# Side-chain replacements in a minibinder against a TusA family protein

The target was a sulfurtransferase TusA family protein from Motilimonas.

Target sequence: MTHLDCQGMQCPMPLIKMRQWLAQAVSPAQLTLVLDDPGSKQDIPRYLNKHHIPYEIGETSANKLTLVISSQSVNQCL

Starting binder sequence: GEVTIRVRNATFIMEDDGYRLYEWRDEDGNIFRFAINIRENRVVALNIRTSREEGTFRVTFILEDGTVETFDISWRAERPAPRHSFTFFFQ

Folding the sequences together gives this model.
């Protein structure tokens, strides 16, 4: 289980780091990604939905969004 | 639209894991936030924050060593909002 805490990190840096993980992850693998930047909270789910990458919403608070993102063999072929 | 961003005139935001993030604001209130891959000395990503529901920019970056990179971006929002955010990745 990989954990990336991107609190305090501004958009688009968290999306860049997520993409790096997706490119090298070997399925099955999960990434726990923690965000507090408003731009990242918008553009990361948009990216995941656009690319059909499964994720679930984890712990959430007023400023914090946690995503649990699943790697797929499709990511290695895309 | 057209915009030229000199990296030395942009505001440094952060550096992490070989990427350096800068921010530049134009006269119309658009915010351009871009990431440079330090090792490759090239712009790899651009986020624009804008009140415009759709638009096009030709963005020219002038890096500190004088390297010039030009990209075209376009966007269209799916719904109205006071502010939109779009991220583009460059090869």
């Amino acid at each position: 289980m990989t954990h990336l805490d991107c609190q305090g990190m501004q958009c688009p840096m968290p999306l860049i780091k997520m993409r790096q993980w997706l490119a090298q992850a070997v399925s099955p693998a999960q990434l726990t990604l923690v965000l507090d930047d408003p731009g990242s909270k918008q553009d990361i789910p948009r990216y995941l939905n656009k690319h059909h990458i499964p994720y679930e919403i984890g712990e959430t608070s007023a400023n914090k969004l946690t995503l649990v993102i699943s790697s797929q063999s499709v990511n290695q072929c895309l | 639209g057209e915009v030229t961003i000199r990296v030395r005139n942009a505001t440094f935001i952060m550096e992490d894991d070989g990427y350096r993030l800068y921010e530049w604001r134009d006269e119309d209130g658009n915010i351009f936030r871009f990431a440079i891959n330090i090792r490759e000395n090239r712009v790899v990503a651009l986020n624009i924050r804008t009140s415009r529901e759709e638009g096009t920019f030709r963005v020219t970056f002038i890096l500190e060593d004088g390297t010039v990179e030009t990209f075209d971006i376009s966007w269209r929002a799916e719904r109205p909002a006071p502010r939109h955010s779009f991220t583009f990745f460059f090869q």

All structures and binding effects described here, however plausible, were computed rather than measured.

## The binder's sheet

The first design carried Ala45Met/Phe89Trp. Binder Ala45 had packed against target Ile16, and Phe89 against target Leu15 and Arg19. The change greatly decreased predicted affinity, and no reliable complex emerged. Either larger side chain may have crowded the target helix.

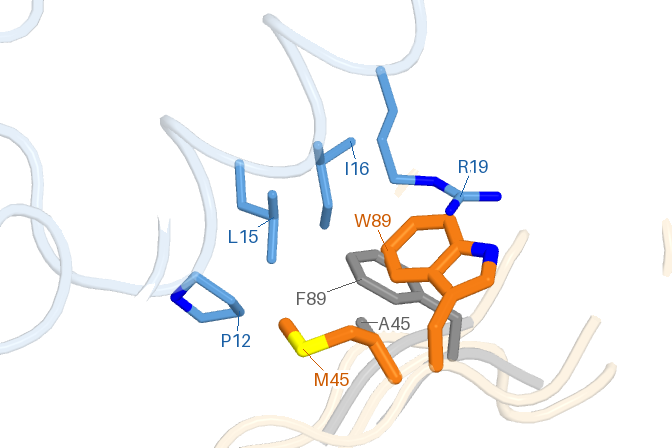
Ala45Met/Phe89Trp near target Leu15, Ile16 and Arg19, with old side chains gray, new ones orange and target residues blue. Here and below, any dashes link polar atoms that lie close in one sampled model; the text follows the consensus of the predictions, so the two can differ.

Consider Arg33Gln/Phe86Leu. Binder Arg33 had hydrogen-bonded to target Gln10 and the Cys11 backbone, and packed against Gln10 and Pro12; Phe86 had grazed target Arg46. Relative to the parent sequence, the best design so far, predicted affinity was lowered. Gln33 kept only the Gln10 bond, and Leu86 brushed target Asp43. Glutamine probably lacked arginine's reach.

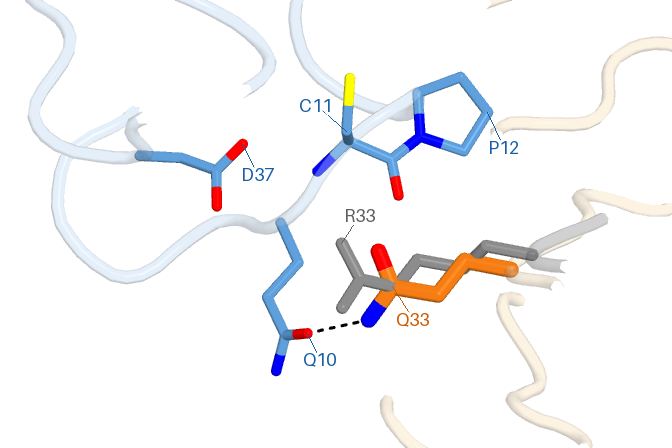
Arg33Gln beside target Gln10, Cys11 and Pro12.

Arg33Glu/Phe86Leu altered the same contacts. The predicted verdict was greatly reduced binding, without a dependable pose. Because Leu86 was shared with the preceding design, glutamate accounted for the further decline. Its carboxylate could not donate hydrogen bonds and may have been repelled by nearby target Asp37.

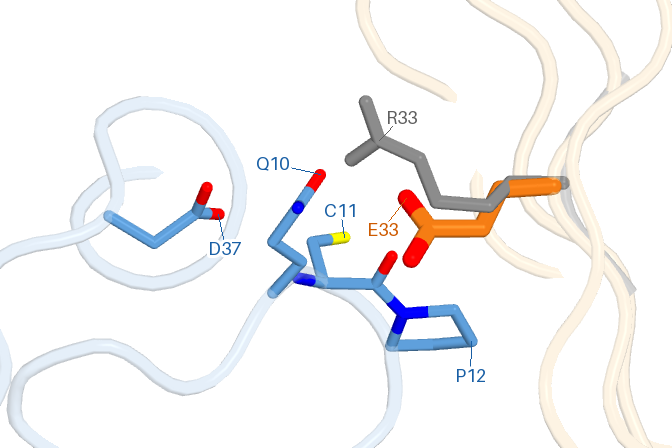
Arg33Glu laid onto the parent's pose, with target Gln10, Cys11, Pro12 and Asp37.

## The edges of the interface

In Met14Gln/Arg83Phe, binder Met14 had rested on target Met9 and Met13, while Arg83 had no lasting partner. So edited, the binder was predicted to bind more strongly, and it became the parent sequence. Gln14 hydrogen-bonded to the target Gln10 backbone. Phe83 packed against target Pro38 and Gln42 and made a backbone hydrogen bond to Gln42, while binder Ser85 and Phe86 gained packing on target Gly39 and Arg46, respectively. The ring plausibly anchored this edge, although both replacements may have contributed.

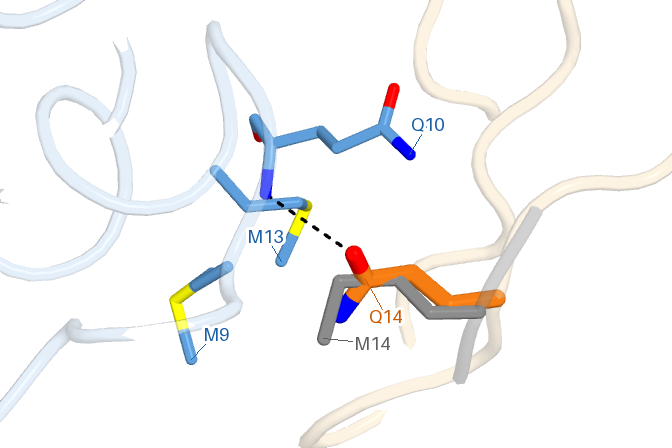
Met14Gln beside target Met9, Gln10 and Met13.

Ile13Val/Asp16Ser replaced a binder isoleucine that skimmed target Gln10 and an aspartate salt-bridged to target Lys17. The change did not appreciably alter predicted affinity, and the parent was kept. Val13 still skimmed Gln10, and Ser16 only brushed target Met13 and Lys17. Binder Asp17 took over the salt bridge, perhaps compensating.

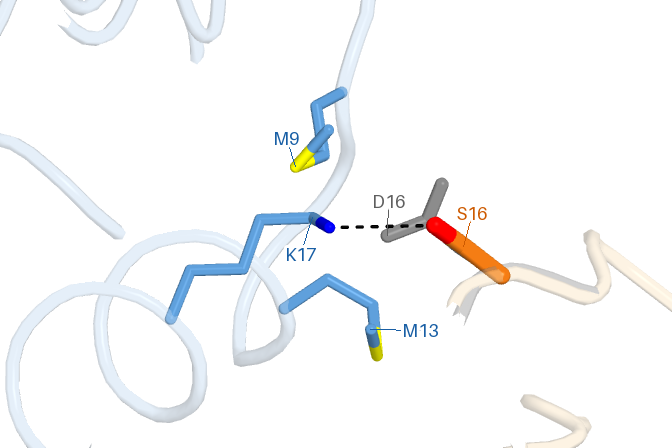
Asp16Ser near target Met13 and Lys17.

Next came Glu23Gln/Thr87Val. Binder Glu23 had grazed target Gln10; Thr87 had packed against target Pro12 and Leu15 and hydrogen-bonded to Asp43. Predicted affinity was lowered. Gln23 found no steady partner, and binder Phe83 lost its contacts. Val87 preserved the packing but had no hydroxyl for target Asp43, a likely cost.

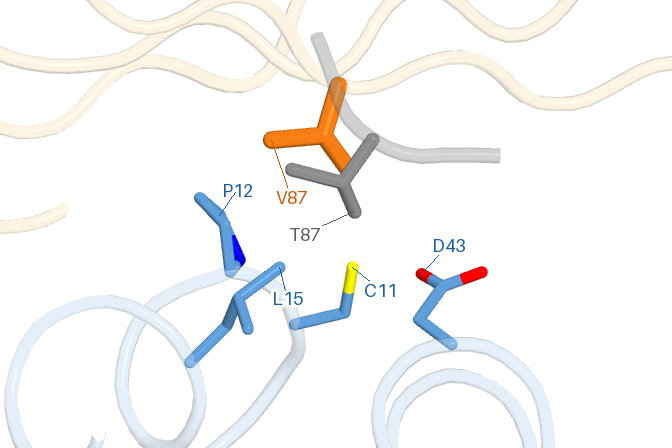
Thr87Val among target Pro12, Leu15 and Asp43.

Phe83Tyr/Ser85Met changed the binder's ring on target Pro38 and Gln42, and a serine that packed on target Gly39 and Gln42 and made backbone hydrogen bonds to Gln42 and Arg46. The computed verdict was essentially unchanged binding, so the parent stayed. Tyr83 disengaged, but Met85 extended its packing to target Cys11 and Asp43, possibly offsetting the loss.

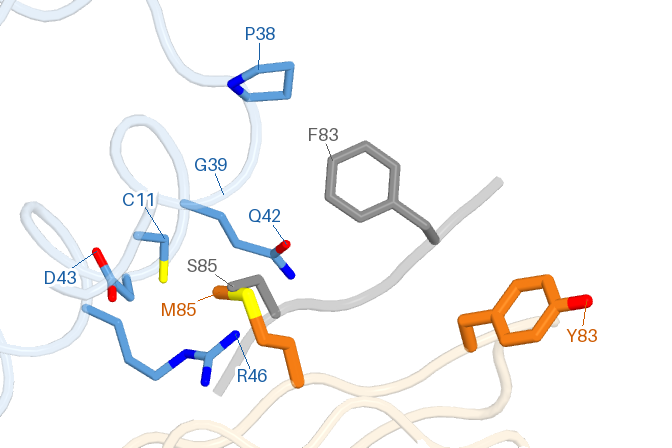
Phe83Tyr/Ser85Met with target Cys11, Pro38, Gln42 and Asp43.

Ile13Ala/Phe83Tyr altered the same ring along with the binder's light contact on target Gln10. This design was expected to bind less strongly. Ala13 still grazed Gln10, while Tyr83 barely reached target Pro38 and Gln42. Tyrosine's hydroxyl may have suited this site poorly, with no Met85 to compensate, though Ala13 could have shared the blame.

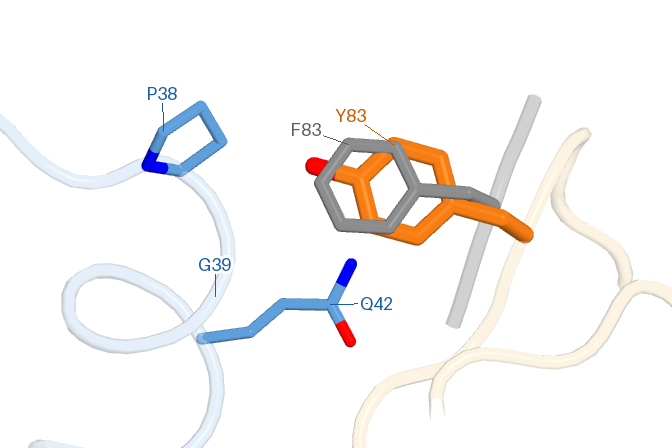
Phe83Tyr near target Pro38, Gly39 and Gln42.

## Strands facing the target helices

In Ala45Leu/His84Phe, binder Ala45 had packed on target Ile16, and His84 had brushed target Gln42. The change sharply decreased predicted affinity. Phe84 remained marginal. Leu45 reached target Pro12 as well as Ile16, but binder Tyr19, Thr87 and Phe89 lost packing on target Met13, Pro12 and Ile16, respectively. Leucine may have wedged the surfaces apart, as suspected for methionine here.

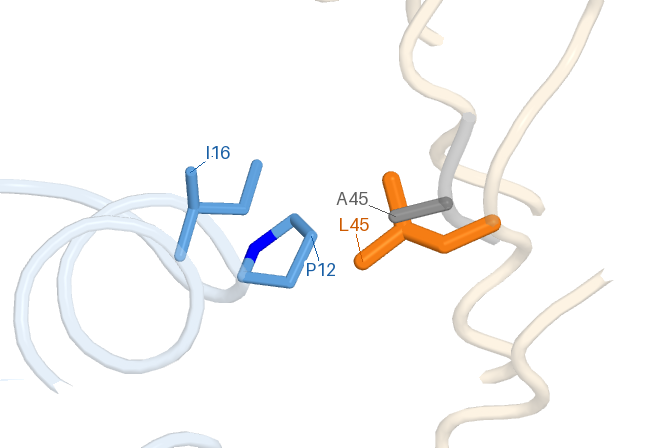
Ala45Leu against target Pro12 and Ile16.

Consider Gln14Asn/Tyr19Trp. Binder Gln14 had bonded to the target Gln10 backbone, and Tyr19 had covered target Met13 and Ile16. Predicted affinity was neither clearly raised nor lowered, and the parent was retained. The shorter Asn14 made no steady contact, and Trp19 kept only Ile16. The lost interactions were apparently dispensable, or offset in ways the contacts did not reveal.

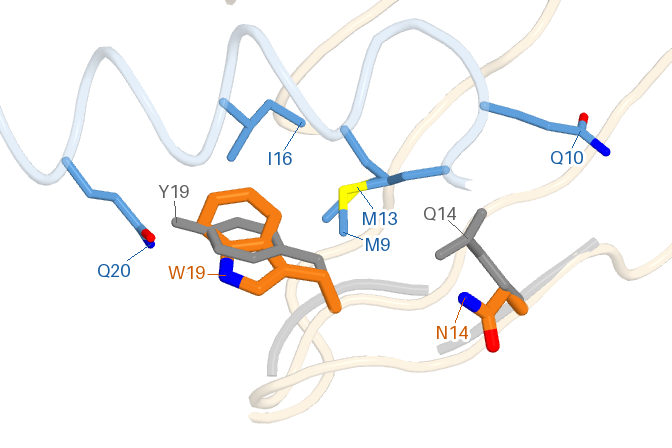
Gln14Asn/Tyr19Trp near target Gln10, Met13 and Ile16.

Phe86Gln/Phe89Trp replaced binder rings lying on target Arg46 and on target Leu15, Ile16 and Arg19, respectively. The predicted verdict was greatly reduced binding, with no credible complex. Both designs containing Trp89 had fared this way, suggesting that the indole was too large, although it was never tested alone.

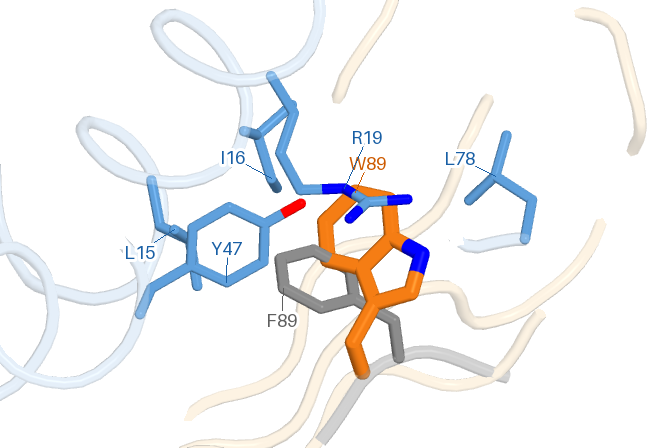
Phe89Trp near target Leu15, Ile16, Arg19 and Tyr47.

Phe83Asp/Thr87Lys changed the binder's contacts with target Pro38 and Gln42, and with target Pro12, Leu15 and Asp43. This binder was predicted to bind far less strongly and had no reliable pose. Aspartate removed a nonpolar surface, while lysine, despite its potential attraction to target Asp43, was probably too long for threonine's niche.

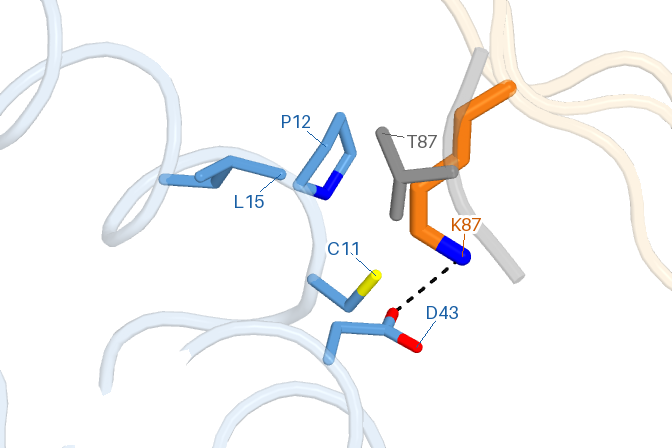
Thr87Lys among target Pro12, Leu15 and Asp43.

## The periphery and the contact face

Val7Ala/Glu69Val replaced binder residues that had no steady contact with the target. The change increased predicted affinity, and this design became the parent sequence. Neither new residue engaged the target, but binder Ile13 gained packing on target Gln10, and Gln14 on target Met9 and Met13. Valine's preference for strands might have steadied the fold, but the contacts did not establish a cause.

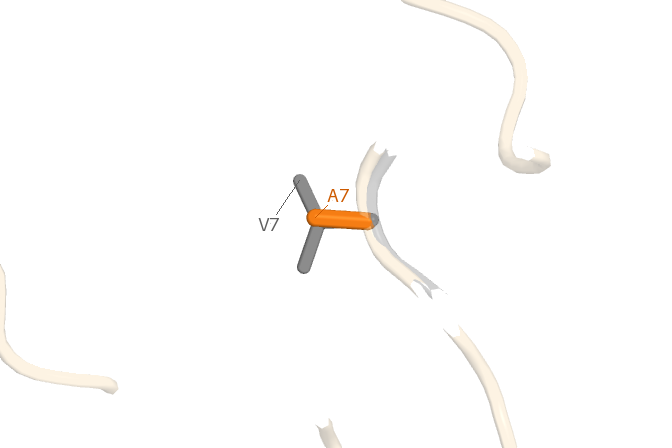
Val7Ala, with no target residue close enough to be drawn.

In Ala35Gly/Phe83Ser, binder Ala35 had grazed target Met13 and Ile16, and Phe83 had rested on target Pro38 and Gln42. Relative to the new parent, predicted affinity was lowered. Gly35 only brushed Ile16, Ser83 disengaged, and binder Ser85 lost its hold on target Gly39 and Gln42. Removing the ring probably loosened this edge, though glycine may also have weakened its strand.

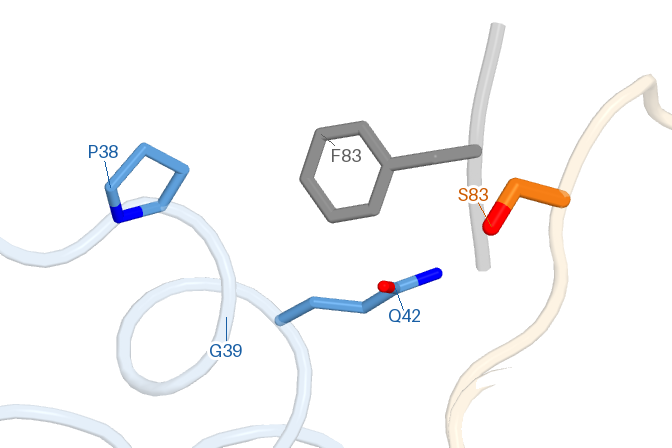
Phe83Ser near target Pro38, Gly39 and Gln42.

Leu21Met/Phe86Met replaced a binder leucine packed against target Gln10, Pro12 and Met13, and the ring on target Arg46. The computed verdict was reduced binding. Met21 lost target Met13, Met86 scarcely reached Arg46, and binder Arg33 lost its bond to the target Cys11 backbone. Flexible methionines perhaps fitted less snugly than the branched and flat side chains they replaced.

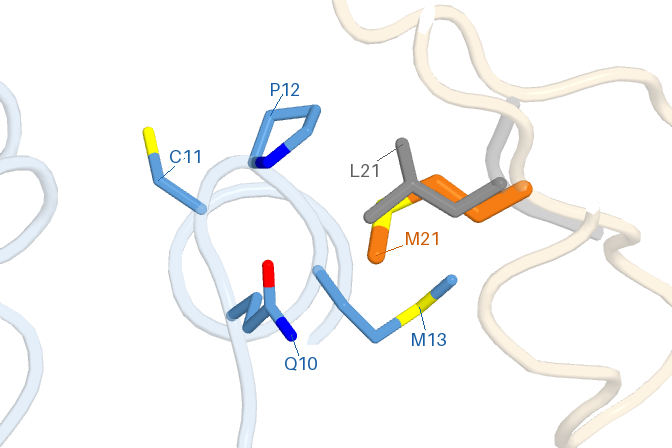
Leu21Met beside target Gln10, Pro12 and Met13.

In Asp16Pro/Phe89Tyr, binder Asp16 had packed on target Met9 and paired with Lys17; Phe89 had contacted target Leu15, Arg19 and Tyr47. The edited binder was expected to bind much less strongly. Pro16 packed on target Met13, binder Asp17 took up the salt bridge, and Tyr89 retained only target Arg19. Proline may have distorted its strand, or tyrosine's hydroxyl may have displaced the ring.

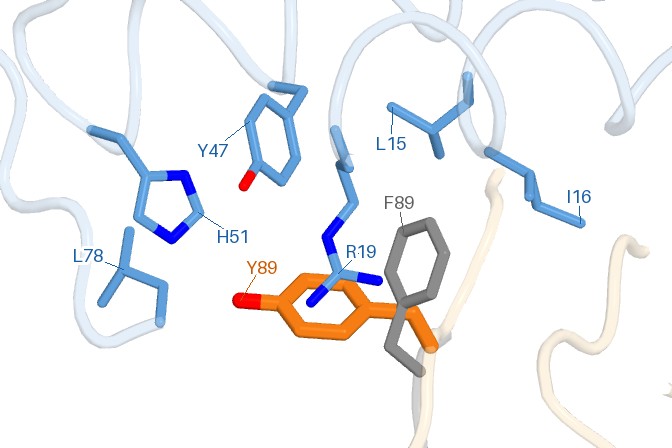
Phe89Tyr near target Leu15, Arg19 and Tyr47.

Thr87Asn/Phe89Ile altered the binder threonine on target Pro12, Leu15 and Asp43, and the ring on target Leu15, Arg19 and Tyr47. The change greatly decreased predicted affinity. Asn87 kept only Leu15, losing the Asp43 hydrogen bond, and Ile89 kept only Arg19. Neither seemed to reproduce the shape it replaced.

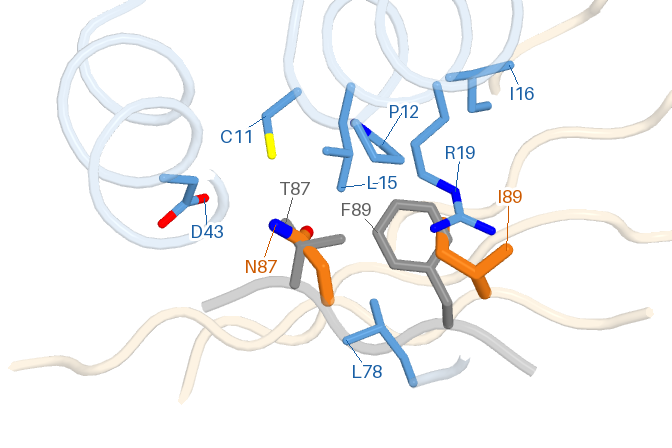
Thr87Asn/Phe89Ile with target Pro12, Leu15, Arg19 and Asp43.

Consider Phe83Arg/His84Tyr, which restored the binder's original arginine in place of the ring on target Pro38 and Gln42, and replaced a histidine grazing Gln42. Predicted affinity was lowered. Neither new residue held a steady contact, and binder Ser85 lost its packing on target Gly39. This again suggested an anchoring role for Phe83.

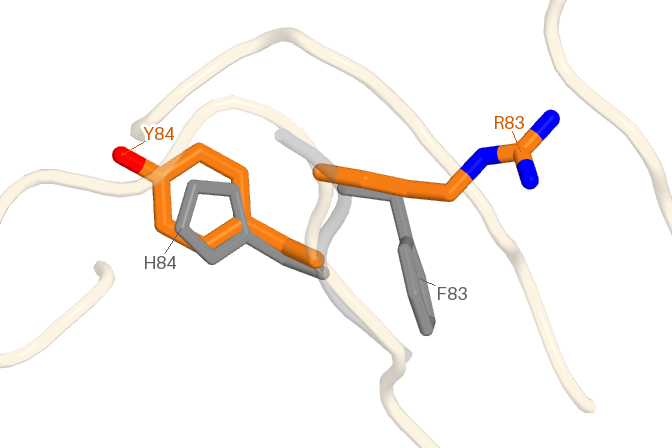
Phe83Arg/His84Tyr, with the parent laid onto the new pose and no target residue close enough to be drawn.

## What the predictions favored

The best design overall carried Val7Ala/Met14Gln/Glu69Val/Arg83Phe. It had a confidently modelled interface and was predicted to bind far better than the starting binder.

Final binder sequence: GEVTIRARNATFIQEDDGYRLYEWRDEDGNIFRFAINIRENRVVALNIRTSREEGTFRVTFILEDGTVVTFDISWRAERPAPFHSFTFFFQ

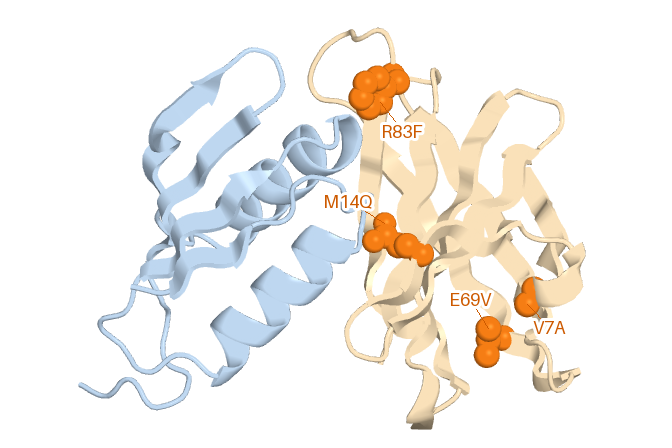
The final complex, with the target pale blue, the binder pale orange and side chains that differ from the start as orange spheres.

The predictions favored close fit along the binder's C-terminal strand and the loop before it, although paired replacements left most individual contributions uncertain. Phenylalanine suited position 83, against target Pro38 and Gln42; position 86, against target Arg46; and position 89, against target Leu15, Arg19 and Tyr47. Position 87 favored threonine, whose compact shape fitted target Pro12 and Leu15 while its hydroxyl bonded to Asp43.

Around target Gln10 to Met13, the preferred binder had a long hydrogen-bond donor, Arg33, and a branched nonpolar residue, Leu21, alongside Asn47, which was never varied. Binder positions 14, 16, 19 and 85 tolerated some change, and an aspartate at either 16 or 17 could pair with target Lys17.

The predictions argued against bulk at binder position 45, a negative charge at 33, a larger, more polar or nonaromatic side chain at 89, and loss of the phenyl ring at 83 or the threonine at 87.